Client: The target is the transcription antitermination protein NusB from a Burkholderiales bacterium: MASDKSDRAAGGGKTSRRRSREFAAQGIYQWLLSAETPDRILAHLAEREDFARADAEHCSALIRGAIREVEALRTALAPHLDRPINALSPVEHAILLLATFELTRHLEIPRRVVINEAIEIAKRFGGADGYKYVNGVLDRLAKIARAAEQ

My starting minibinder is: QKLSKEEILRKVLDFNFDNHKQLPGEEQKLKVAELISKAFKALRSGDEKEFEKLLKELRKIQKDPEFDEIVKV

Folding the sequences together gives this model.
Amino acid sequence: MASDKSDRAAGGGKTSRRRSREFAAQGIYQWLLSAETPDRILAHLAEREDFARADAEHCSALIRGAIREVEALRTALAPHLDRPINALSPVEHAILLLATFELTRHLEIPRRVVINEAIEIAKRFGGADGYKYVNGVLDRLAKIARAAEQ
Amino acid sequence: QKLSKEEILRKVLDFNFDNHKQLPGEEQKLKVAELISKAFKALRSGDEKEFEKLLKELRKIQKDPEFDEIVKV
């Protein structure tokens, strides 16, 4: 199903991958606050309402990947932040880690898709204007991480 | 009564993520995150007095009957 039409026609698999990104942000957020293992975090997420709509394998790969590489992701983010990374709210921090992981490790996903999905999570779960901050940070990061991509 | 301290904190995490945007400013968002993280540390160290203190501090900030139900003792 090779469709790049309107948002409502963004494909059934795209809907489950959007849900997996939302839960991945939740999982990374939980890790930031609890320091629990990825296995325990994923077990808890599986109990949440609507997790069945997510692509569980995709969600797991995002959470484990971002946590495994967290120091590299924070290093990539730091030049583009207006404050120390530990002064970010944990929801925005988690979204930025997730999107940075996709921008640097999933080159098959267009940068605009990665950034748009991060903004949508930030609109749903972040602070009132947090999505603007997320957009600015990721736009700057993508210019370096995706320099060959228009 | 039926919930372990671990289960309480997991429900607190879920509540905070779902309602994060409703906290009035960045200072309160960061304070709540700090209190939750400290509560996990108190749980791991077995410090029941600190754990209960931290839950009471969270209740004062959240001011939400649903949150109260999660953390009731």

Where does it sit?

Consultant: All structures and binding effects here are computed, not measured. The binder's first helix lies across the target's Gln26, Tyr29, Gln30, Leu33, Val91 and Phe125, with acidic side chains reaching the target's Arg40 and Arg48. Its second helix runs past the target's Leu33, Ser34 and the stretch from Ala87 to Pro90. Each trial mutates the template, meaning the best binder so far.

Client: Would you class predicted binding after L13F as increased, decreased or unchanged?

Consultant: Greatly decreased. The binder's Leu13 rests against the target's Tyr29, Gln30 and Leu33. Phenylalanine keeps those neighbours but loses a backbone hydrogen bond to Tyr29. The larger ring may fit awkwardly in this setting, though the contacts hardly explain so large a drop.

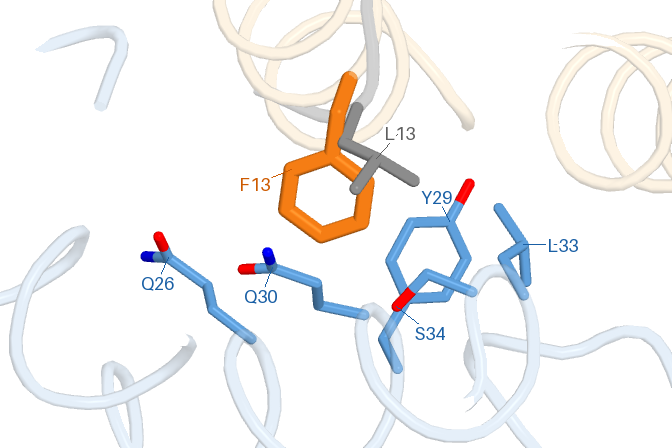
L13F beside the target's Tyr29, Gln30 and Leu33, with the old side chain gray, the new one orange and target residues blue. The close-ups each come from a single predicted structure, whose polar contacts are dashed; the text counts only contacts that most of the models share.

Client: How is modelled binding affected by K21N+F40M?

Consultant: Negatively. The binder's Lys21 hydrogen-bonds to the target backbone at Lys123 and Arg124, while the shorter asparagine reaches only Arg124. Methionine lies against the target's Ser34, as Phe40 does. The binder's Leu13 also loses its bond to the target's Tyr29, and neither mutation can be singled out.

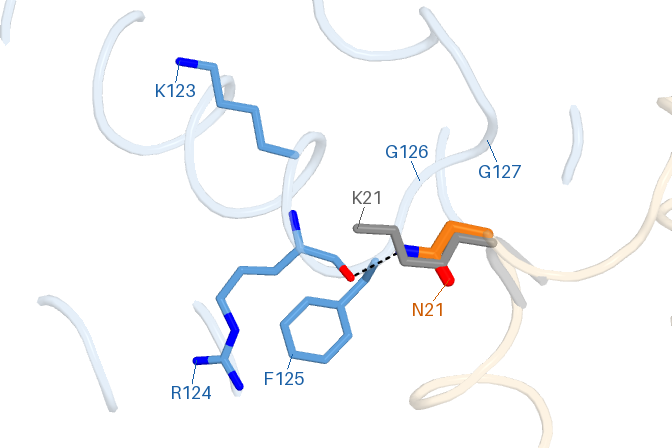
K21N near the target's Lys123, Arg124 and Phe125.

Client: Is expected binding lower or higher after N16V+F40T?

Consultant: Much lower. The binder's Asn16 hydrogen-bonds to the target's Tyr29, but valine has no polar group and only grazes it. Threonine retains the contact with the target's Ser34. The binder's Leu13 also comes away from Tyr29, so a loosened hold on that tyrosine may contribute.

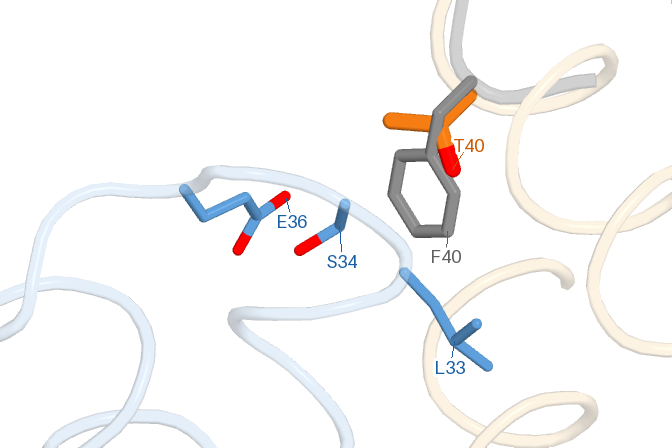
F40T beside the target's Leu33, Ser34 and Glu36.

Client: How would you classify the predicted effect of K29E?

Consultant: Binding is increased, and this becomes the template. The binder's Lys29 merely leans on the target's Ser89, whereas glutamate also accepts a hydrogen bond from it. The binder's Glu26 gains a salt bridge with the target's Arg83. These gains apparently outweigh the nearby negative charge of the target's Glu92 and reduced contact with its Tyr29.

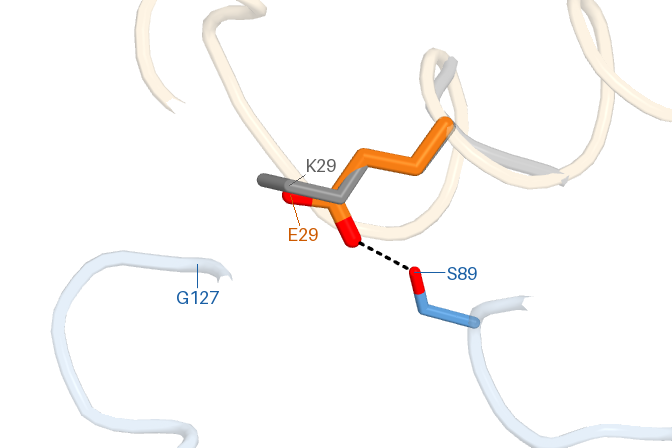
K29E with the target's Ser89 and Gly127.

Client: How does R10L affect computed binding?

Consultant: It doesn't, really. The binder's Arg10 forms a salt bridge with the target's Glu36 but also sits near its positive Arg40. Leucine removes both attraction and repulsion, which may cancel, and still touches the target's His44. The template keeps arginine.

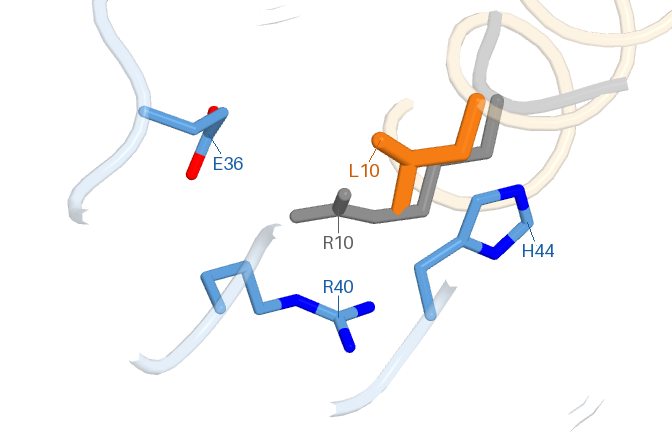
R10L among the target's Glu36, Arg40 and His44.

Client: Does L13I+F17S leave predicted binding lower or higher?

Consultant: Far lower. The binder's Phe17 nestles among the target's Ala25, Gln26, Tyr29, Val91 and Phe125, and small, polar serine reaches only Tyr29. Isoleucine at 13 keeps the target's Gln30 but loses Leu33. Both remove hydrophobic contact, the likely cause, though their shares are unknown.

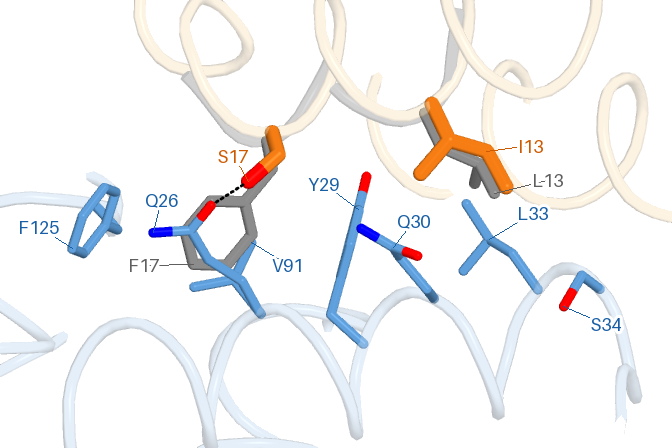
L13I+F17S against the target's Tyr29, Gln30, Leu33, Val91 and Phe125.

Client: With F17L+K21A, is modelled binding increased, decreased or unchanged?

Consultant: About unchanged, so the template stays. Leucine gives up the target's Ala25 and Val91 but holds Gln26, Tyr29 and Phe125, adding a backbone hydrogen bond to Tyr29. Alanine loses lysine's bond to the target's Lys123 backbone. The binder's Leu13 regains its contacts with Tyr29, which may compensate.

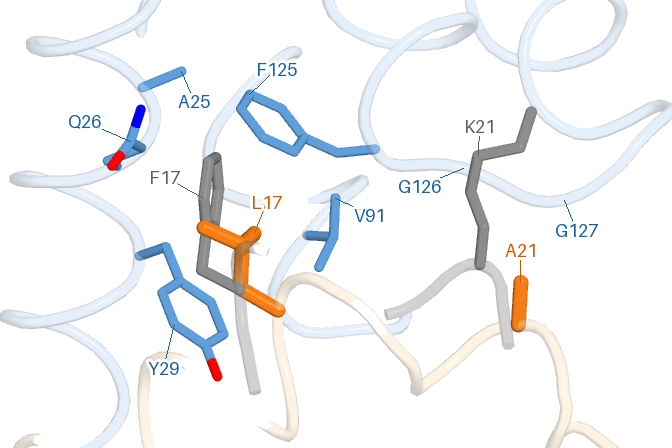
F17L+K21A near the target's Gln26, Tyr29, Phe125 and Gly126.

Client: How is expected binding affected by F17V alone?

Consultant: Negatively. Valine still meets the target's Tyr29 and Phe125, but loses Ala25, Gln26 and Val91. It is hydrophobic like phenylalanine, so the likely trouble is that it is too short to fill the space.

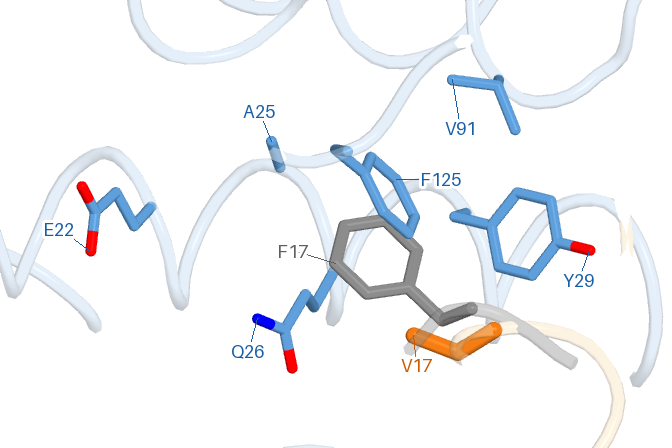
F17V facing the target's Ala25, Gln26, Tyr29, Val91 and Phe125.

Client: Is predicted binding lower or higher after E26Q?

Consultant: Neither; it is essentially the same. The binder's Glu26 trades its salt bridge with the target's Arg83 for hydrogen bonds to that arginine and the target's Ala87 backbone. A neutral polar group seems to serve about as well, and the template retains glutamate.

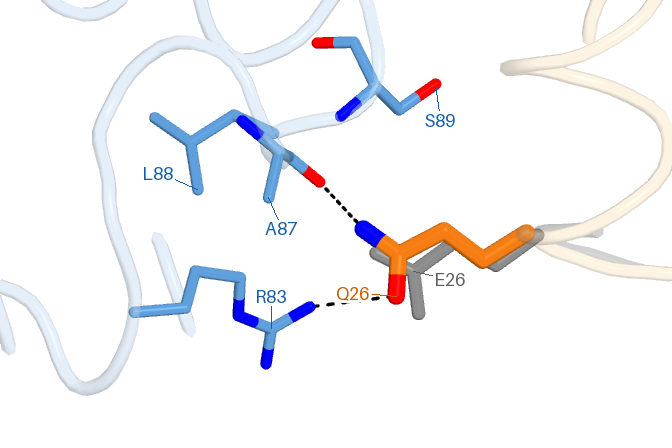
E26Q beside the target's Arg83 and Ala87.

Client: Which way would you class computed binding after K21M+I36L?

Consultant: Decreased. Methionine lacks lysine's amino group, drops the bond to the target's Lys123 backbone and finds no lasting partner. Leucine only brushes the target's Leu33, which the binder's Ile36 sits firmly against. Since alanine at 21 is tolerated alongside F17L, the missing bond may not be the whole explanation.

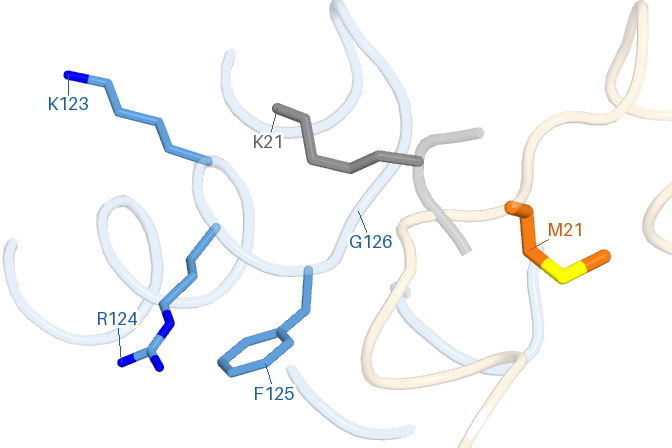
K21M near the target's Lys123, Arg124 and Phe125.

Client: What does E6W+L30M do to modelled binding?

Consultant: Very little. The binder's Glu6 is attracted to the target's Arg40 and repelled by its Glu36; tryptophan sheds both effects and scarcely meets the target. Methionine extends Leu30's contact with the target's Ala87 to Leu88, without evident benefit. Neither is carried forward.

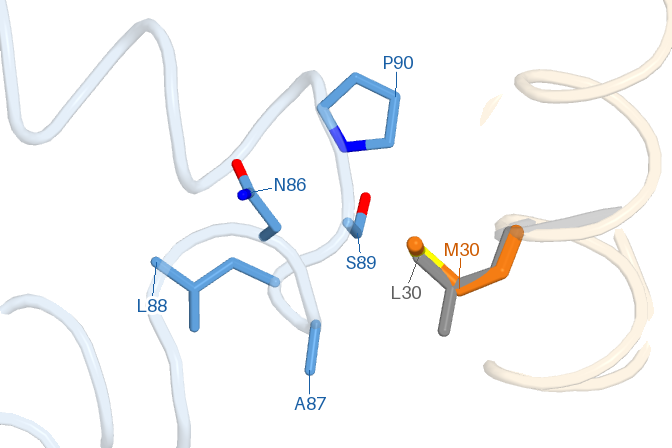
L30M alongside the target's Ala87, Leu88 and Ser89.

Client: Is expected binding lower or higher with D18P?

Consultant: Neither, so aspartate stays. The binder's Asp18 forms a salt bridge with the target's Arg48, while proline settles against the target's Phe125 instead. Proline often strains a helix, but the new nonpolar contact may offset the costs here.

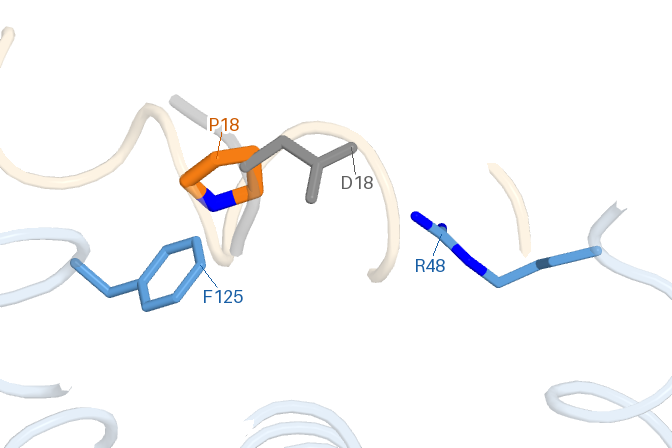
D18P with the target's Arg48 and Phe125.

Client: Is predicted binding increased, decreased or unchanged by L13Y+E26R?

Consultant: Decreased. Tyrosine keeps the target's Gln30 and hydrogen-bonds to its Glu36, but loses Leu33. Arginine bonds to the target's Ala87 backbone, yet replaces the salt bridge to its Arg83 with a meeting of positive charges. Either the lost hydrophobic contact or the repulsion could be responsible.

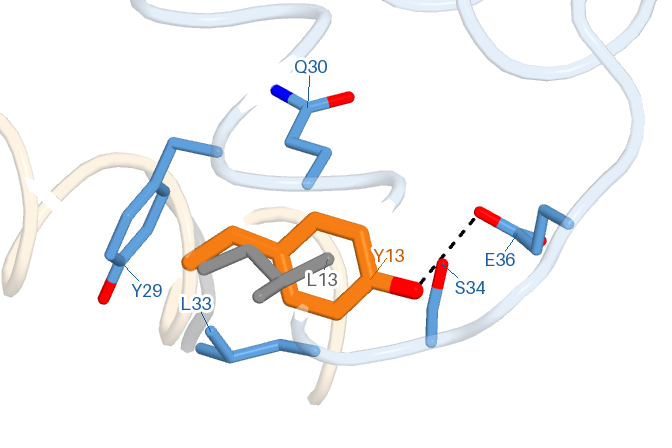
L13Y near the target's Gln30, Leu33 and Glu36.

Client: How is computed binding affected by N16T+F40V?

Consultant: Positively, and both join K29E in the template. Threonine preserves asparagine's hydrogen bond to the target's Tyr29. Valine stays against the target's Ser34 while dropping phenylalanine's contact with Glu36. The binder's Lys21 gains a backbone-to-backbone bond with the target's Phe125, although the second helix loses some contact with the target's Leu33 and Ala87. The binder may be seated better, but neither mutation can take the credit alone.

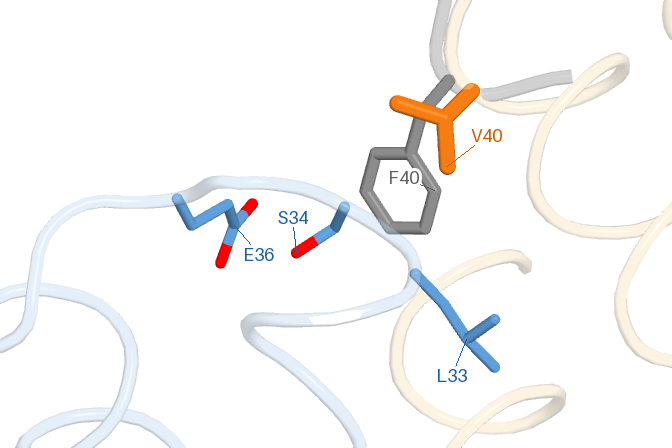
F40V beside the target's Leu33, Ser34 and Glu36.

Client: After F17L+S37N, is modelled binding lower or higher?

Consultant: Much lower. Leucine again loses the target's Ala25 and Val91, now without a new bond to Tyr29. Asparagine bonds to the backbone of the target's Leu33, which the binder's Ser37 hardly reaches. Meanwhile the binder's Asp14, Thr16 and Lys21 lose hydrogen bonds to the target's Gln30, Tyr29 and Phe125, respectively. Leucine is tolerated in the earlier pairing, so its effect may depend on context, or asparagine may shift the fit.

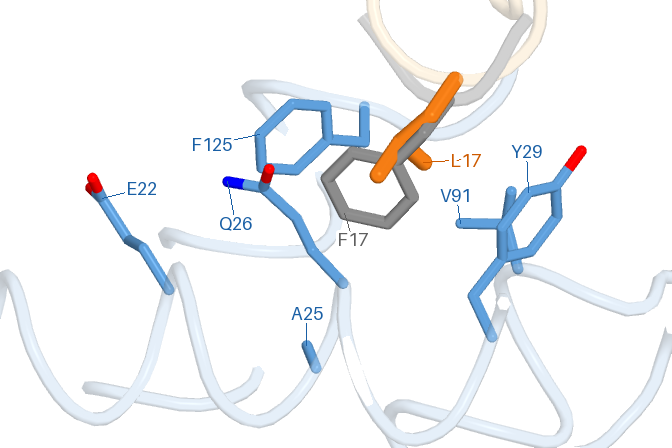
F17L among the target's Ala25, Gln26, Tyr29, Val91 and Phe125.

Client: How would you classify expected binding with L30V+S37T?

Consultant: Unchanged, more or less. Old and new side chains alike only skim the target, near Ala87 to Ser89 for binder position 30 and Leu33 for position 37. There seems little to lose at either, and the template stays.

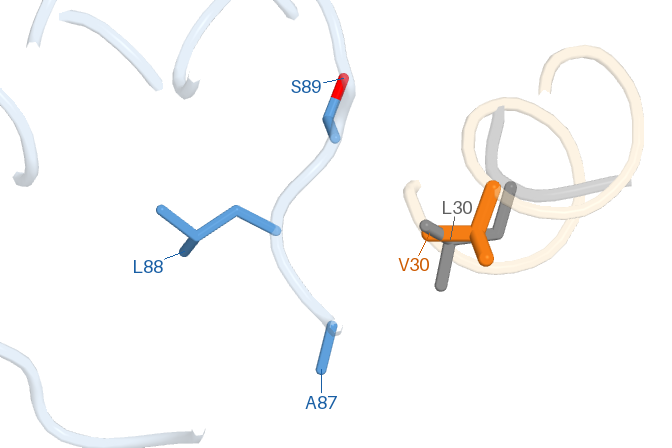
L30V near the target's Ala87, Leu88 and Ser89.

Client: How does K21E affect predicted binding?

Consultant: Negatively. The binder's Lys21 bonds to the target backbone at Lys123 and Phe125, while glutamate loses both links and makes only glancing contact. Backbone carbonyl oxygens suit a positive hydrogen-bond donor, and a negative side chain may be pushed away from them.

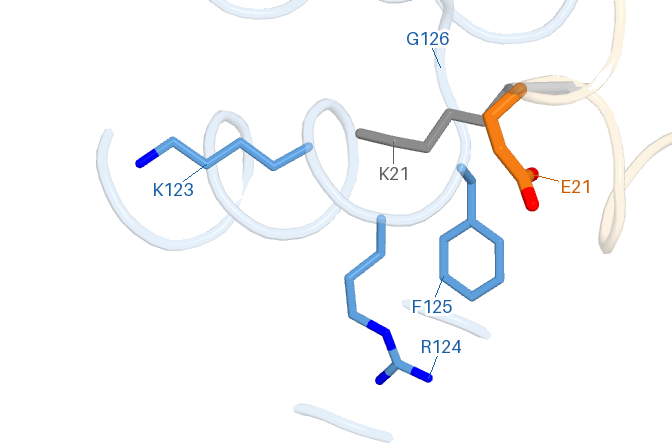
K21E beside the target's Lys123, Arg124, Phe125 and Gly126.

Client: On the present template, is computed binding lower or higher after L13F?

Consultant: Neither; about the same, so leucine stays. Phenylalanine keeps the target's Gln30 and Leu33 and adds Ser34. Unlike in the starting design, the binder's Leu13 has no backbone bond to the target's Tyr29 to lose, which may be why the same mutation fares differently.

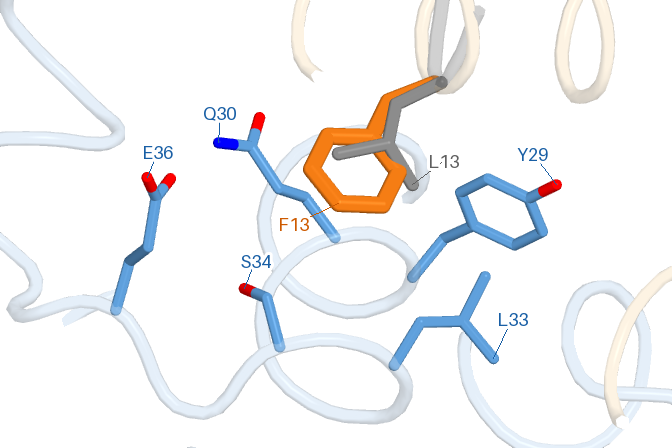
L13F against the target's Gln30, Leu33 and Ser34.

Client: Is modelled binding increased, decreased or unchanged by E52K?

Consultant: Essentially unchanged. Position 52 is on the binder's third helix, where neither glutamate nor lysine keeps contact with the target, so the charge reversal probably goes unfelt. It isn't carried forward.

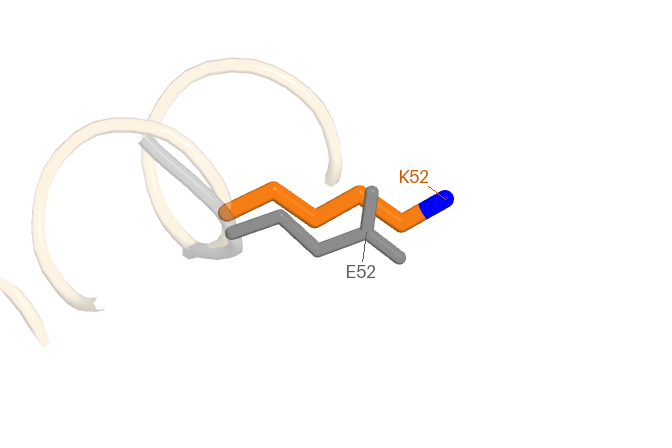
E52K, with no target residue close enough to be drawn.

Client: Which design comes out best overall?

Consultant: The one carrying N16T+K29E+F40V, which has a confidently modelled interface and is predicted to bind better than the start: QKLSKEEILRKVLDFTFDNHKQLPGEEQELKVAELISKAVKALRSGDEKEFEKLLKELRKIQKDPEFDEIVKV

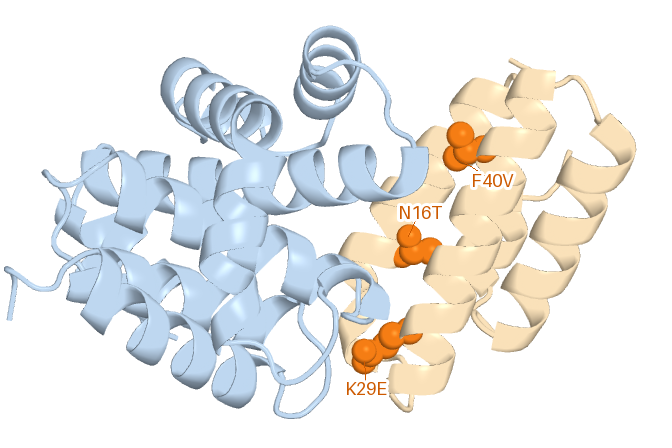
The whole final complex, with the target pale blue, the binder pale orange and the side chains that differ from the start as orange spheres.

Client: So what does this target want from a binder?

Consultant: The predictions favor a large hydrophobic side chain at binder position 17, most dependably phenylalanine, filling the space by the target's Tyr29, Val91 and Phe125. They favor leucine at 13 against the target's Gln30 and Leu33, and isoleucine at 36 against that same leucine, though position 36 is never varied alone.

Around that core, they favor hydrogen bonding: threonine at binder position 16 for the target's Tyr29, lysine at 21 for the target backbone around Lys123, and glutamate at 29 for the target's Ser89. Valine at 40, beside the target's Ser34, does well together with Thr16. Glutamate or glutamine at 26 suits the target's Arg83. The binder's Asp14 also pairs with the target's Arg48, but its importance is untested. Binder positions 6, 10, 18, 30 and 52 tolerate the substitutions tried.

The predictions argue against a small side chain at 17 or an acid at 21 and, less certainly because they come in pairs, against valine at 16 or arginine at 26. An aromatic ring at 13 or leucine at 17 is a risk, with a predicted effect that depends on the rest of the binder.